The target was an ArsR family transcriptional regulator from a Nitrososphaerota archaeon.

Target sequence: MENQKIKKAILTAMADPEMVNIINSTMYQSKSVYDIIMETKMPHTTAYRKIKWLVEQDLLVVDRICITDEGKKYSLFLSVFRSIVVKYENMKIVIETEQNIDPVNRLTERFFSL

Starting antibody Fv, with heavy (HC) and light (LC) chains each numbered sequentially: VH: QVQLQESGAEVMKPGASVKISCKATGYNFTSFFMEWVKQRPGHGLEWIGEIFPGNGNTYYNEKFKGKATFTADTSSNTAYMQLSSLTSEDSAVYYCARSSHHRKYWGQGTTLTVSS VL: DIELTQSPATLSVTPGDSVSLSCRASQSVFSSLHWYQQKSHESPRLLIKYADELESGIPSRFSGSGSGTDFTLSINSVETEDFGMYFCQQKFQQPKTFGGGTKLEIK

Predicted structure:
């Protein structure tokens, strides 16, 4: 069921404009929650909630831990996929992806800040 | 007070290599990206790429892959950029810069002149 | 790569004039567009971050607006220390490209 779980997660994310914006923002460069909020102007609580969900669904990963000038830790997030193509052919959904990250090489730590 | 001190001006012959240094003080060197930027008259500013000194990961603008190589020495808090196979197109001012969420700090710039 | 086109290339004004500088992106960068000032023989200086947020220590006569692909830096009542080069930069995706610059010069 992992293939069906990830398929459902991808379709759910692609149907949500704010999740699409998060994925677009992190597709070619890892970014903090602060960066995503400032770029997209989405509400803070929405950004934290949707980023957390995307991480839980393995659509977004923690790429790196940084600090602020004040010494507070925060995470940079990166989209797992470089591209996602959804096709409906022969009465079934086919999802084709290009990977950004090898799933085996994911960071194991999860930090949320700001 | 964050400071980035770059190495001095360089005059080089075509085909040579050069290594520009950027010594960082006043912050935790391993916890921030260090960026490199090229500036030529008439071509504006060009982002070369960045290094994260904490793990040595590098990210290059495709235009500069094979030209620029970033390293960092965490014992001396110094970032380096090596430029190889120099041509007259490499004549420019090169900046290091440190970015965070709220602030950006720049080195004073290193002038490189490549002449035959 | 995301190209940034700044216009005009040169803007000649008298102190006290108000001006607007344009930056256009080849694709949406959302609000990840940042403005720098560079005076002769100096390093660039961040003025505006995320399209419209004034950097600490920058005079309030500077302001930014726009999102997506069209961005504007405005200087209300230009002062003599404002003459120099102005660059936009997108930090939405790598490579983090710069615009070609606008030279603000005295008429």
């Amino acid at each position: 069921m992992e293939n069906q779980k990830i398929k459902k997660a991808i379709l759910t994310a692609m149907a949500d404009p704010e999740m699409v914006n998060i994925i677009n923002s992190t597709m070619y460069q890892s970014k903090s929650v602060y960066d995503i909020i400032m770029e997209t102007k989405m509400p803070h609580t929405t950004a934290y909630r949707k980023i957390k969900w995307l991480v839980e669904q393995d659509l977004l990963v923690v790429d790196r831990i940084c600090i602020t000038d004040e010494g507070k830790k925060y995470s940079l997030f990166l989209s797992v996929f470089r591209s996602i193509v959804v096709k409906y052919e022969n009465m079934k959904i086919v999802i084709e992806t290009e990977q950004n990250i090898d799933p085996v090489n994911r960071l194991t730590e999860r930090f949320f800040s700001l | 007070q964050v400071q980035l001190q770059e190495s001095g001006a360089e005059v080089m012959k075509p085909g040579a290599s050069v290594k520009i240094s950027c010594k960082a003080t006043g912050y935790n060197f391993t916890s921030f990206f260090m960026e490199w930027v090229k500036q030529r008259p008439g071509h504006g500013l060009e982002w070369i790429g960045e290094i994260f000194p904490g793990n040595g990961n590098t990210y290059y603008n495709e235009k500069f892959k094979g030209k620029a190589t970033f390293t960092a020495d965490t014992s001396s808090n110094t970032a380096y950029m090596q430029l190889s196979s120099l041509t007259s197109e490499d004549s420019a001012v090169y900046y290091c810069a440190r970015s965070s969420h709220h602030r950006k700090y720049w080195g004073q710039g290193t002038t490189l002149t490549v002449s035959s | 790569d995301i190209e940034l086109t700044q216009s005009p290339a040169t803007l000649s004004v008298t102190p006290g004039d108000s001006v607007s500088l344009s930056c256009r992106a080849s694709q949406s960068v959302f609000s990840s567009l940042h403005w720098y000032q560079q005076k002769s023989h100096e390093s660039p200086r961040l003025l505006i971050k995320y399209a419209d947020e004034l950097e600490s220590g920058i005079p309030s006569r500077f302001s930014g607006s726009g999102s997506g692909t069209d961005f504007t830096l405005s200087i209300n009542s230009v002062e003599t220390e404002d003459f120099g080069m102005y660059f936009c930069q997108q930090k939405f995706q790598q490579p983090k490209t710069f615009g070609g610059g606008t030279k603000l010069e005295i008429k």

All structures and outcomes here were computed, with the effect of each replacement inferred from a predicted complex rather than measured.

We begin with HC S100Y/LC Q93R, for which the modelled interface deteriorated sharply. In the parent, HC Ser100 in CDR-H3 hydrogen-bonded to target Asp69, and LC Gln93 in CDR-L3 lay against target Tyr28. The mutant could not be placed reliably, so neither replacement could be singled out, and both were dropped.

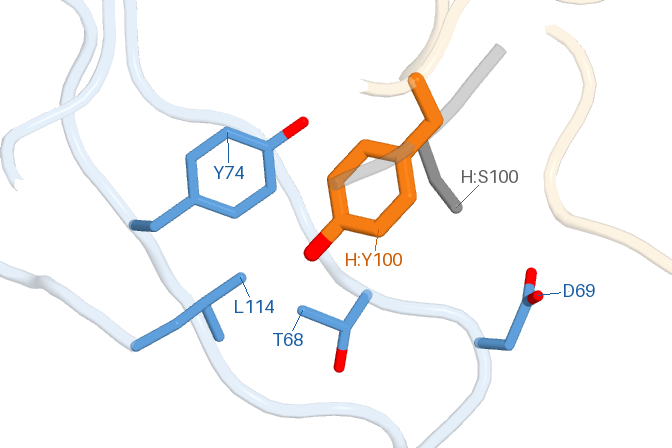
HC S100Y near target Thr68, Asp69 and Tyr74, with the old side chain gray, the new one orange and target residues blue. Each close-up shows one of several predicted models, with close polar atoms joined by dashes; the description keeps to bonds found in a majority of the models.

HC S31D/Y59P was expected to reduce affinity. In CDR-H1, HC Asp31 still touched target Ile67, though a charge is a poor partner for that hydrocarbon. In CDR-H2, HC Pro59 could not supply the tyrosine's hydrogen bond to target Arg64. Neighbouring contacts with target Ile67 and Leu76 also went, and we kept the parent.

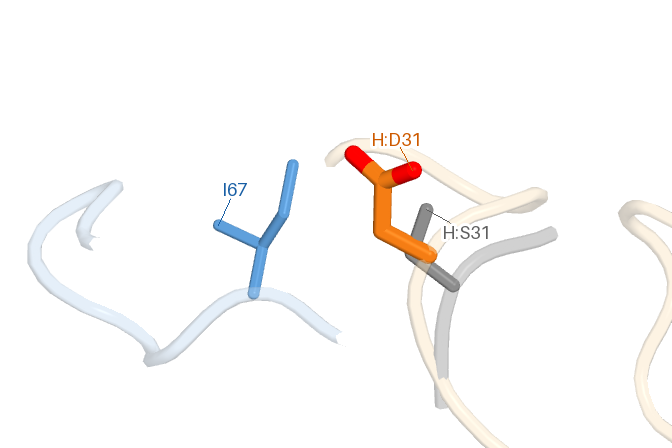
HC S31D beside target Ile67.

With HC R98N/LC Q94V, the modelled interface deteriorated severely. HC Arg98 had formed a salt bridge with target Asp69, and LC Gln94 had rested on target Gln29. Losing the charge pair was a plausible cause, but no dependable complex emerged to show it.

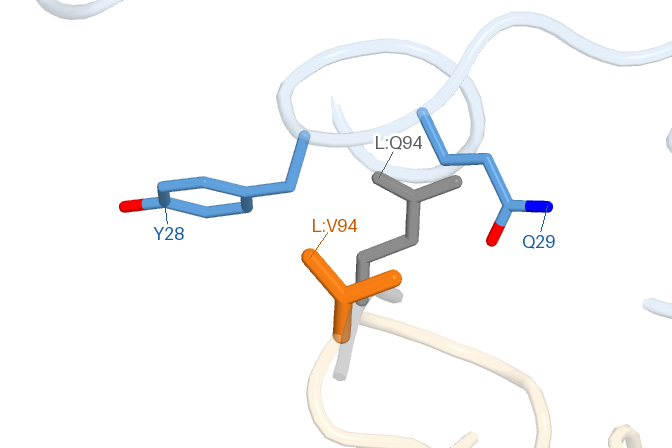
LC Q94V near target Tyr28 and Gln29.

HC F33I/F52V/LC Y50A was expected to reduce affinity greatly. The two phenylalanines had covered target Arg64, Cys66 and Leu76 on the strands, while LC Tyr50 in CDR-L2 had spanned helical target residues Tyr34, Asp35, Met38 and Glu39. Removing three rings probably cost too much surface, and the mutant's position was left uncertain.

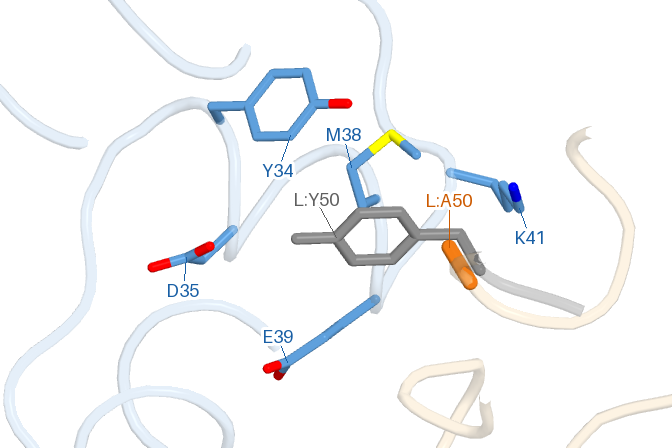
LC Y50A with target Tyr34, Asp35, Met38, Glu39 and Lys41.

HC S100G/H102D left the modelled interface about as good as before. HC Gly100 gave up the hydrogen bond to target Asp69. Position 102 moved off target Tyr34 and bonded to the target's Asp69 backbone, but brought its negative charge close to target Asp69 and Glu70. Gains and losses may have cancelled, and the parent stayed.

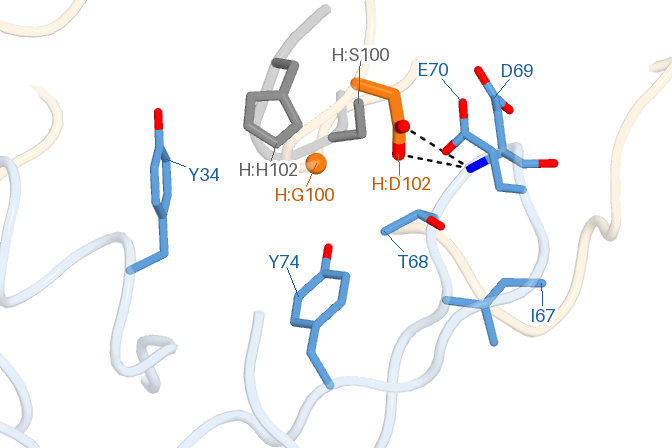
HC S100G/H102D among target Tyr34, Thr68, Asp69, Glu70 and Tyr74.

For HC S31G/F32H/LC S31A, the modelled interface improved. Side-chain packing in CDR-H1 gave way to two hydrogen bonds with the backbone of target Ile67, one from the HC Gly31 backbone and one from HC His32. Such bonds suit an exposed strand edge. LC Ala31 in CDR-L1 kept its backbone bond to target Glu39 and also reached target Lys41. Although HC Ser100 lost its bond to target Asp69, the three replacements together made the new parent.

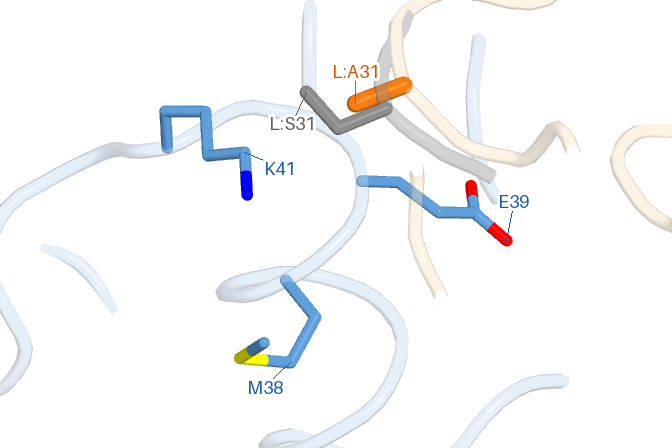
LC S31A beside target Met38, Glu39 and Lys41.

A large drop in affinity was predicted for HC N57Q/LC F92T. HC Gln57 gained packing on target Arg64, but LC Thr92 kept only the backbone bond to target Lys31, losing the ring's contact with target Asn24 and Ser25. Uncovering that helical surface seemed the likelier cause.

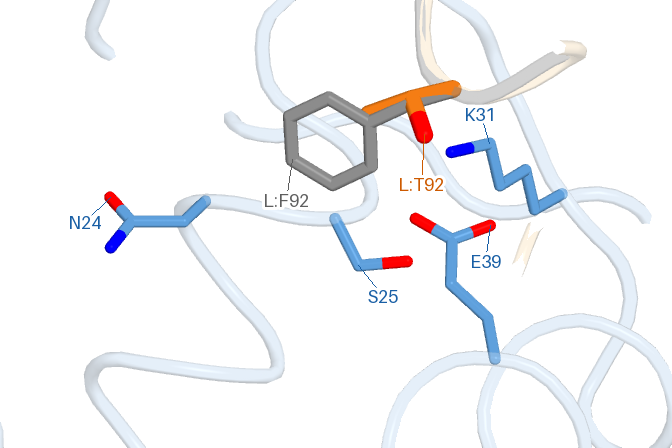
LC F92T near target Asn24, Ser25 and Lys31.

HC F33D/S100Y was expected to enhance affinity. HC Asp33 traded packing on target Arg64 and Leu76 for a salt bridge with that arginine. HC Tyr100, replacing a now idle serine, lay on target Thr68 and Asp69 and hydrogen-bonded to that loop's Asp69 backbone and Glu70. Both were carried forward. The same tyrosine had appeared in the first mutant, so its partner replacement or background evidently mattered.

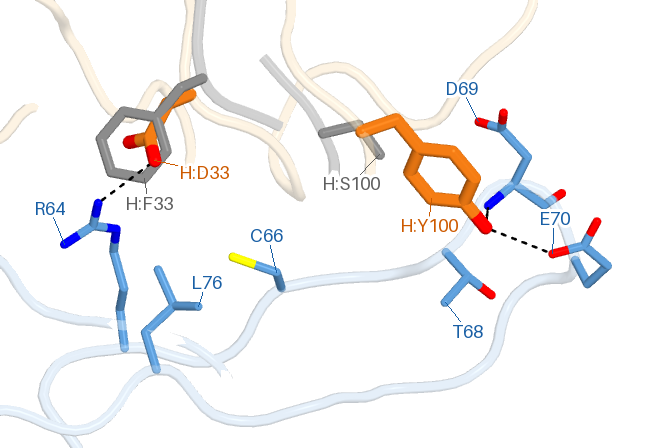
HC F33D/S100Y with target Arg64, Thr68, Asp69, Glu70 and Leu76.

The modelled interface deteriorated with HC R98H/LC K96R. Histidine, shorter and usually neutral, lost the salt bridge to target Asp69, whereas LC position 96 only grazed target Gln29 either way. As with the earlier asparagine, this suggested a need for positive charge at HC position 98.

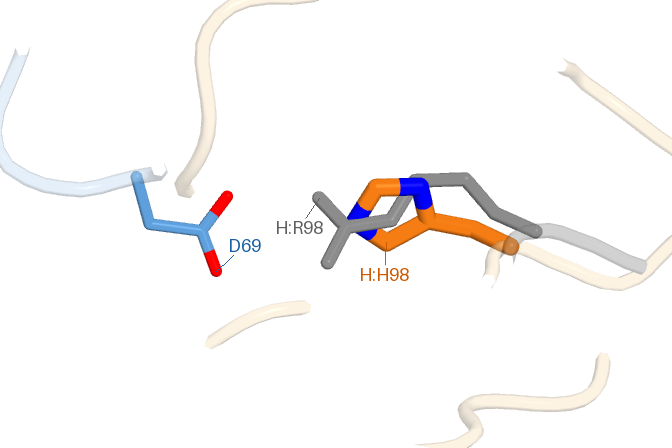
HC R98H facing target Asp69.

HC F52D/LC F92Y was expected to reduce affinity substantially. HC Asp52 formed a salt bridge with target Arg64 but left target Cys66, and the HC Gly31 bond to target Ile67 disappeared. LC Tyr92 kept the ring's contacts and added a bond to the target's Asn24 backbone. The likelier problem was therefore trading a ring for another acid near the arginine.

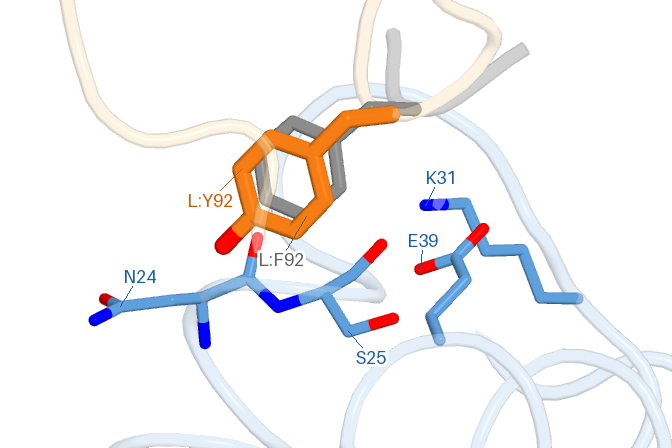
LC F92Y beside target Asn24, Ser25 and Lys31.

Little change in affinity was predicted for LC F92W/K96G. LC Trp92 preserved the phenylalanine's contacts and extended to target Glu39 and Thr40, while LC Phe30 lost target Thr40. LC Gly96 removed only a marginal contact. The larger ring seemed tolerated, but the parent was retained.

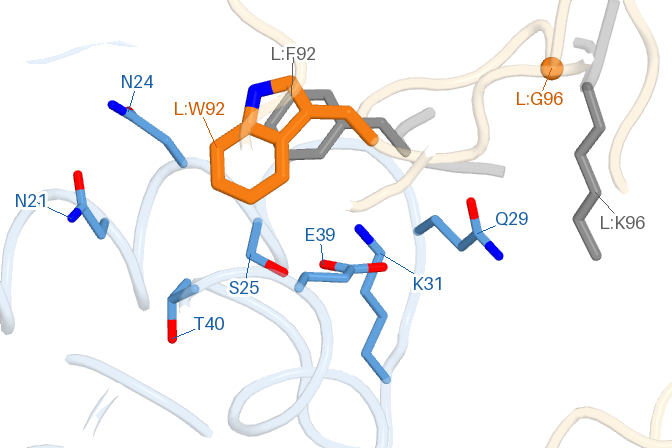
LC F92W/K96G with target Asn24, Ser25, Gln29, Glu39 and Thr40.

With HC F52M/T58F/Y100K, the modelled interface deteriorated. HC Met52 held target Arg64 but not Cys66, and position 58 made no stable contact before or after. HC Lys100 exchanged the tyrosine's packing and hydrogen bonds for salt bridges with target Asp69 and Glu70. Those charge pairs apparently did not make up for two lost rings and the HC Gly31 backbone bond.

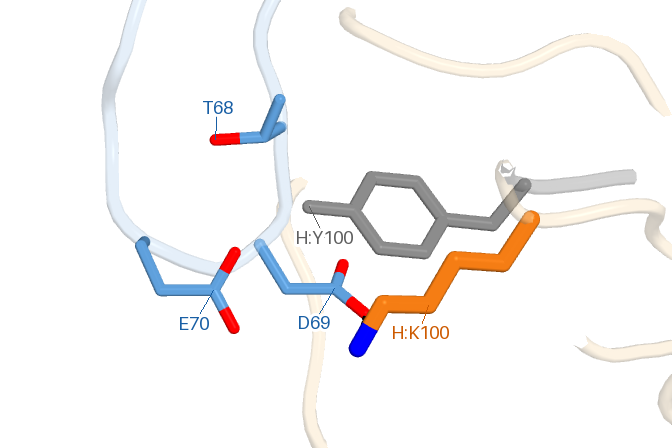
HC Y100K near target Thr68, Asp69 and Glu70.

HC N55W/Y59F/LC Q94V was expected to reduce affinity. Neither CDR-H2 position engaged the target much, before or after. LC Val94 packed on target Tyr28 and Gln29 but lost the backbone bond to the latter, and HC Asn28 left target Ile67. These small shifts explained the result only partly.

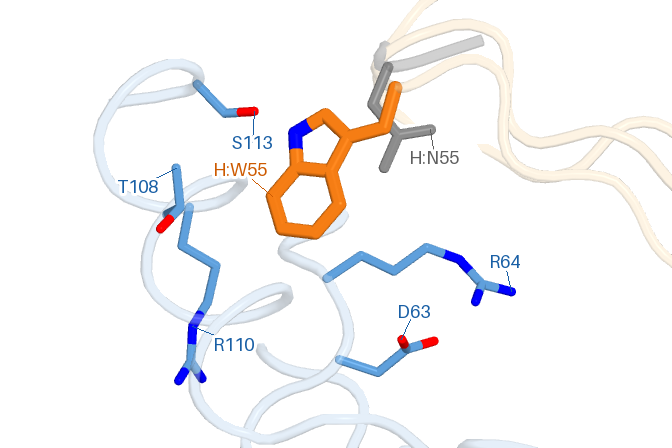
HC N55W near target Asp63 and Arg64.

Next came HC N28Q/D33V/LC K91N, and the modelled interface deteriorated. HC Gln28 still lay on target Ile67, and LC Asn91 gained hydrogen bonds to target Gln29. HC Val33, however, scarcely reached target Arg64, making the lost salt bridge the probable cost.

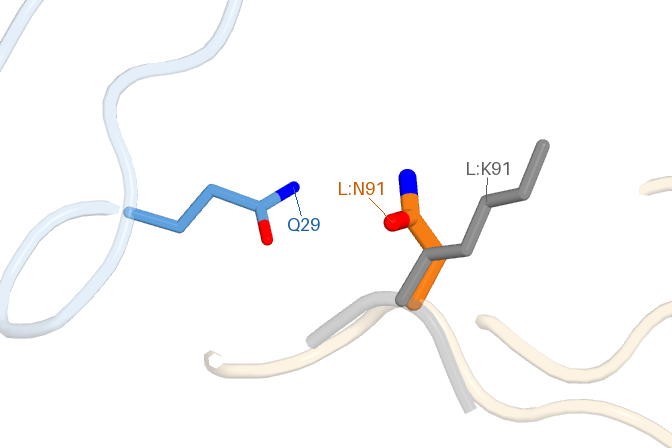
LC K91N beside target Gln29.

HC H102G/K104E was expected to enhance affinity. Neither new residue held the target, and the histidine's packing and hydrogen bond with target Tyr34 vanished. Yet HC His101 gained packing on target Ser32, and HC Arg103 gained a salt bridge with target Glu70. Perhaps CDR-H3 had settled into a better shape. This pair joined the parent.

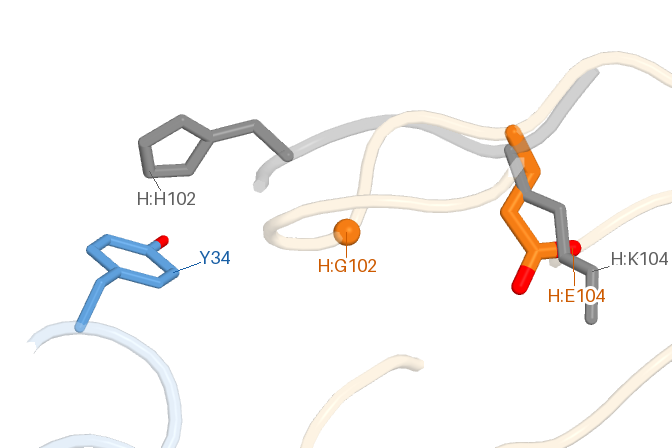
HC H102G/K104E with target Tyr34.

The modelled interface deteriorated markedly for HC R103L/LC D52W. HC Leu103 abandoned salt bridges with target Asp69 and Glu70, and LC Trp52 swapped one with target Lys41 for packing on target Met38. HC Tyr100 also lost target Asp69. Greasy side chains seemed poor substitutes opposite these charged loops.

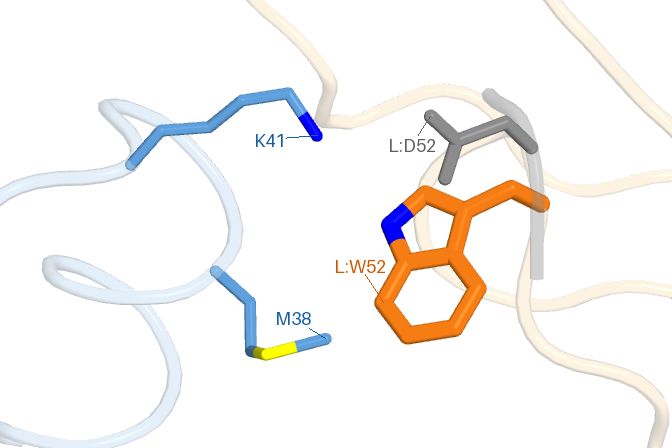
LC D52W near target Met38 and Lys41.

Reduced affinity was predicted for HC Y100V/LC Y50L. HC Val100 touched only target Tyr74, letting go of the Thr68 and Asp69 stretch. LC Leu50 kept target Met38 and Glu39 but lost Tyr34 and the hydrogen bond to Asp35. Both sites probably missed tyrosine's reach and hydroxyl.

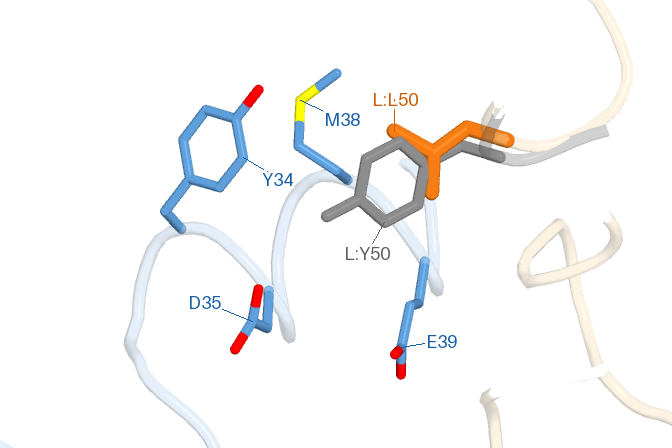
LC Y50L with target Tyr34, Asp35, Met38 and Glu39.

For HC H32I/Y100W, the modelled interface deteriorated. HC Ile32 could not make the histidine's bond to the target's Ile67 backbone. HC Trp100 packed on target Thr68 and Tyr74 and bonded to the latter, but lost target Asp69. The salt bridge from HC Glu50 to target Arg64 also went. Bulk apparently could not replace well-placed polar groups.

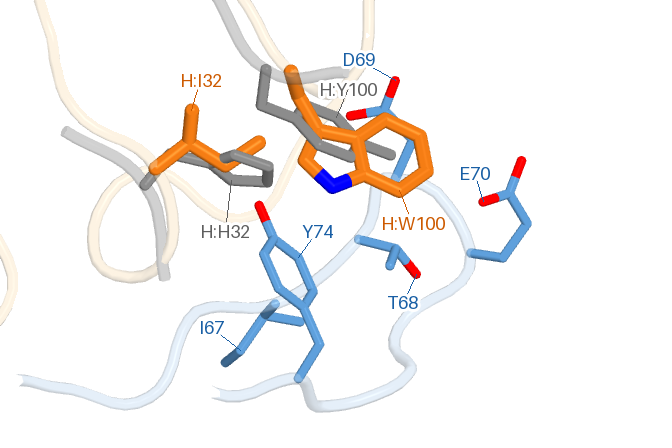
HC H32I/Y100W among target Ile67, Thr68, Asp69 and Tyr74.

The best design thus carried HC S31G/F32H/F33D/S100Y/H102G/K104E and LC S31A. Its interface was confidently modelled, and it was expected to enhance affinity greatly over the start.

Final sequence: VH: QVQLQESGAEVMKPGASVKISCKATGYNFTGHDMEWVKQRPGHGLEWIGEIFPGNGNTYYNEKFKGKATFTADTSSNTAYMQLSSLTSEDSAVYYCARSYHGREYWGQGTTLTVSS VL: DIELTQSPATLSVTPGDSVSLSCRASQSVFASLHWYQQKSHESPRLLIKYADELESGIPSRFSGSGSGTDFTLSINSVETEDFGMYFCQQKFQQPKTFGGGTKLEIK

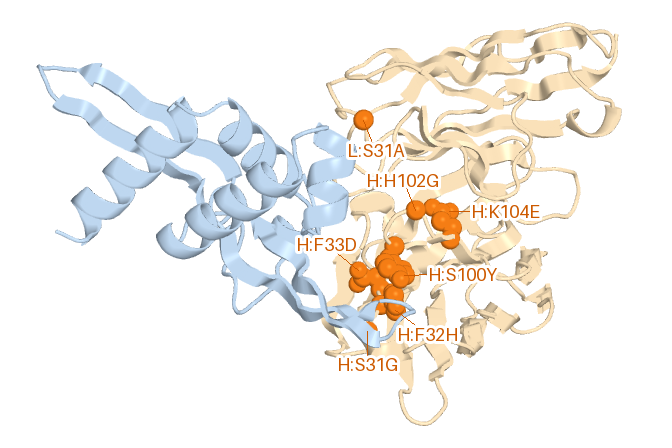
The final complex, with the target pale blue, the binder pale orange and side chains differing from the start as orange spheres.

So what did this target want? Along its strand, the predictions favored small HC Gly31 and polar HC His32 bonding to the target's Ile67 backbone, acidic HC Asp33 and Glu50 at target Arg64, and HC Phe52 covering target Cys66. At the target's acidic Asp69 and Glu70 loop, they favored HC Arg98 and Arg103, with HC Tyr100 supplying both a ring and a hydrogen bond. Nearby, HC His101 held target Ser32, Tyr34 and Tyr74. On the helices, they favored LC Tyr50 and an aromatic at LC position 92, with LC Ala31 bonding to the target's Glu39 backbone and LC Asp52 pairing with target Lys41.

The predictions argued against removing those salt bridges, replacing the rings at HC positions 52 and 100 or LC positions 50 and 92 with aliphatic or charged side chains, or shrinking LC position 92 to threonine. Because every mutant combined replacements, these preferences remained inferences about each position.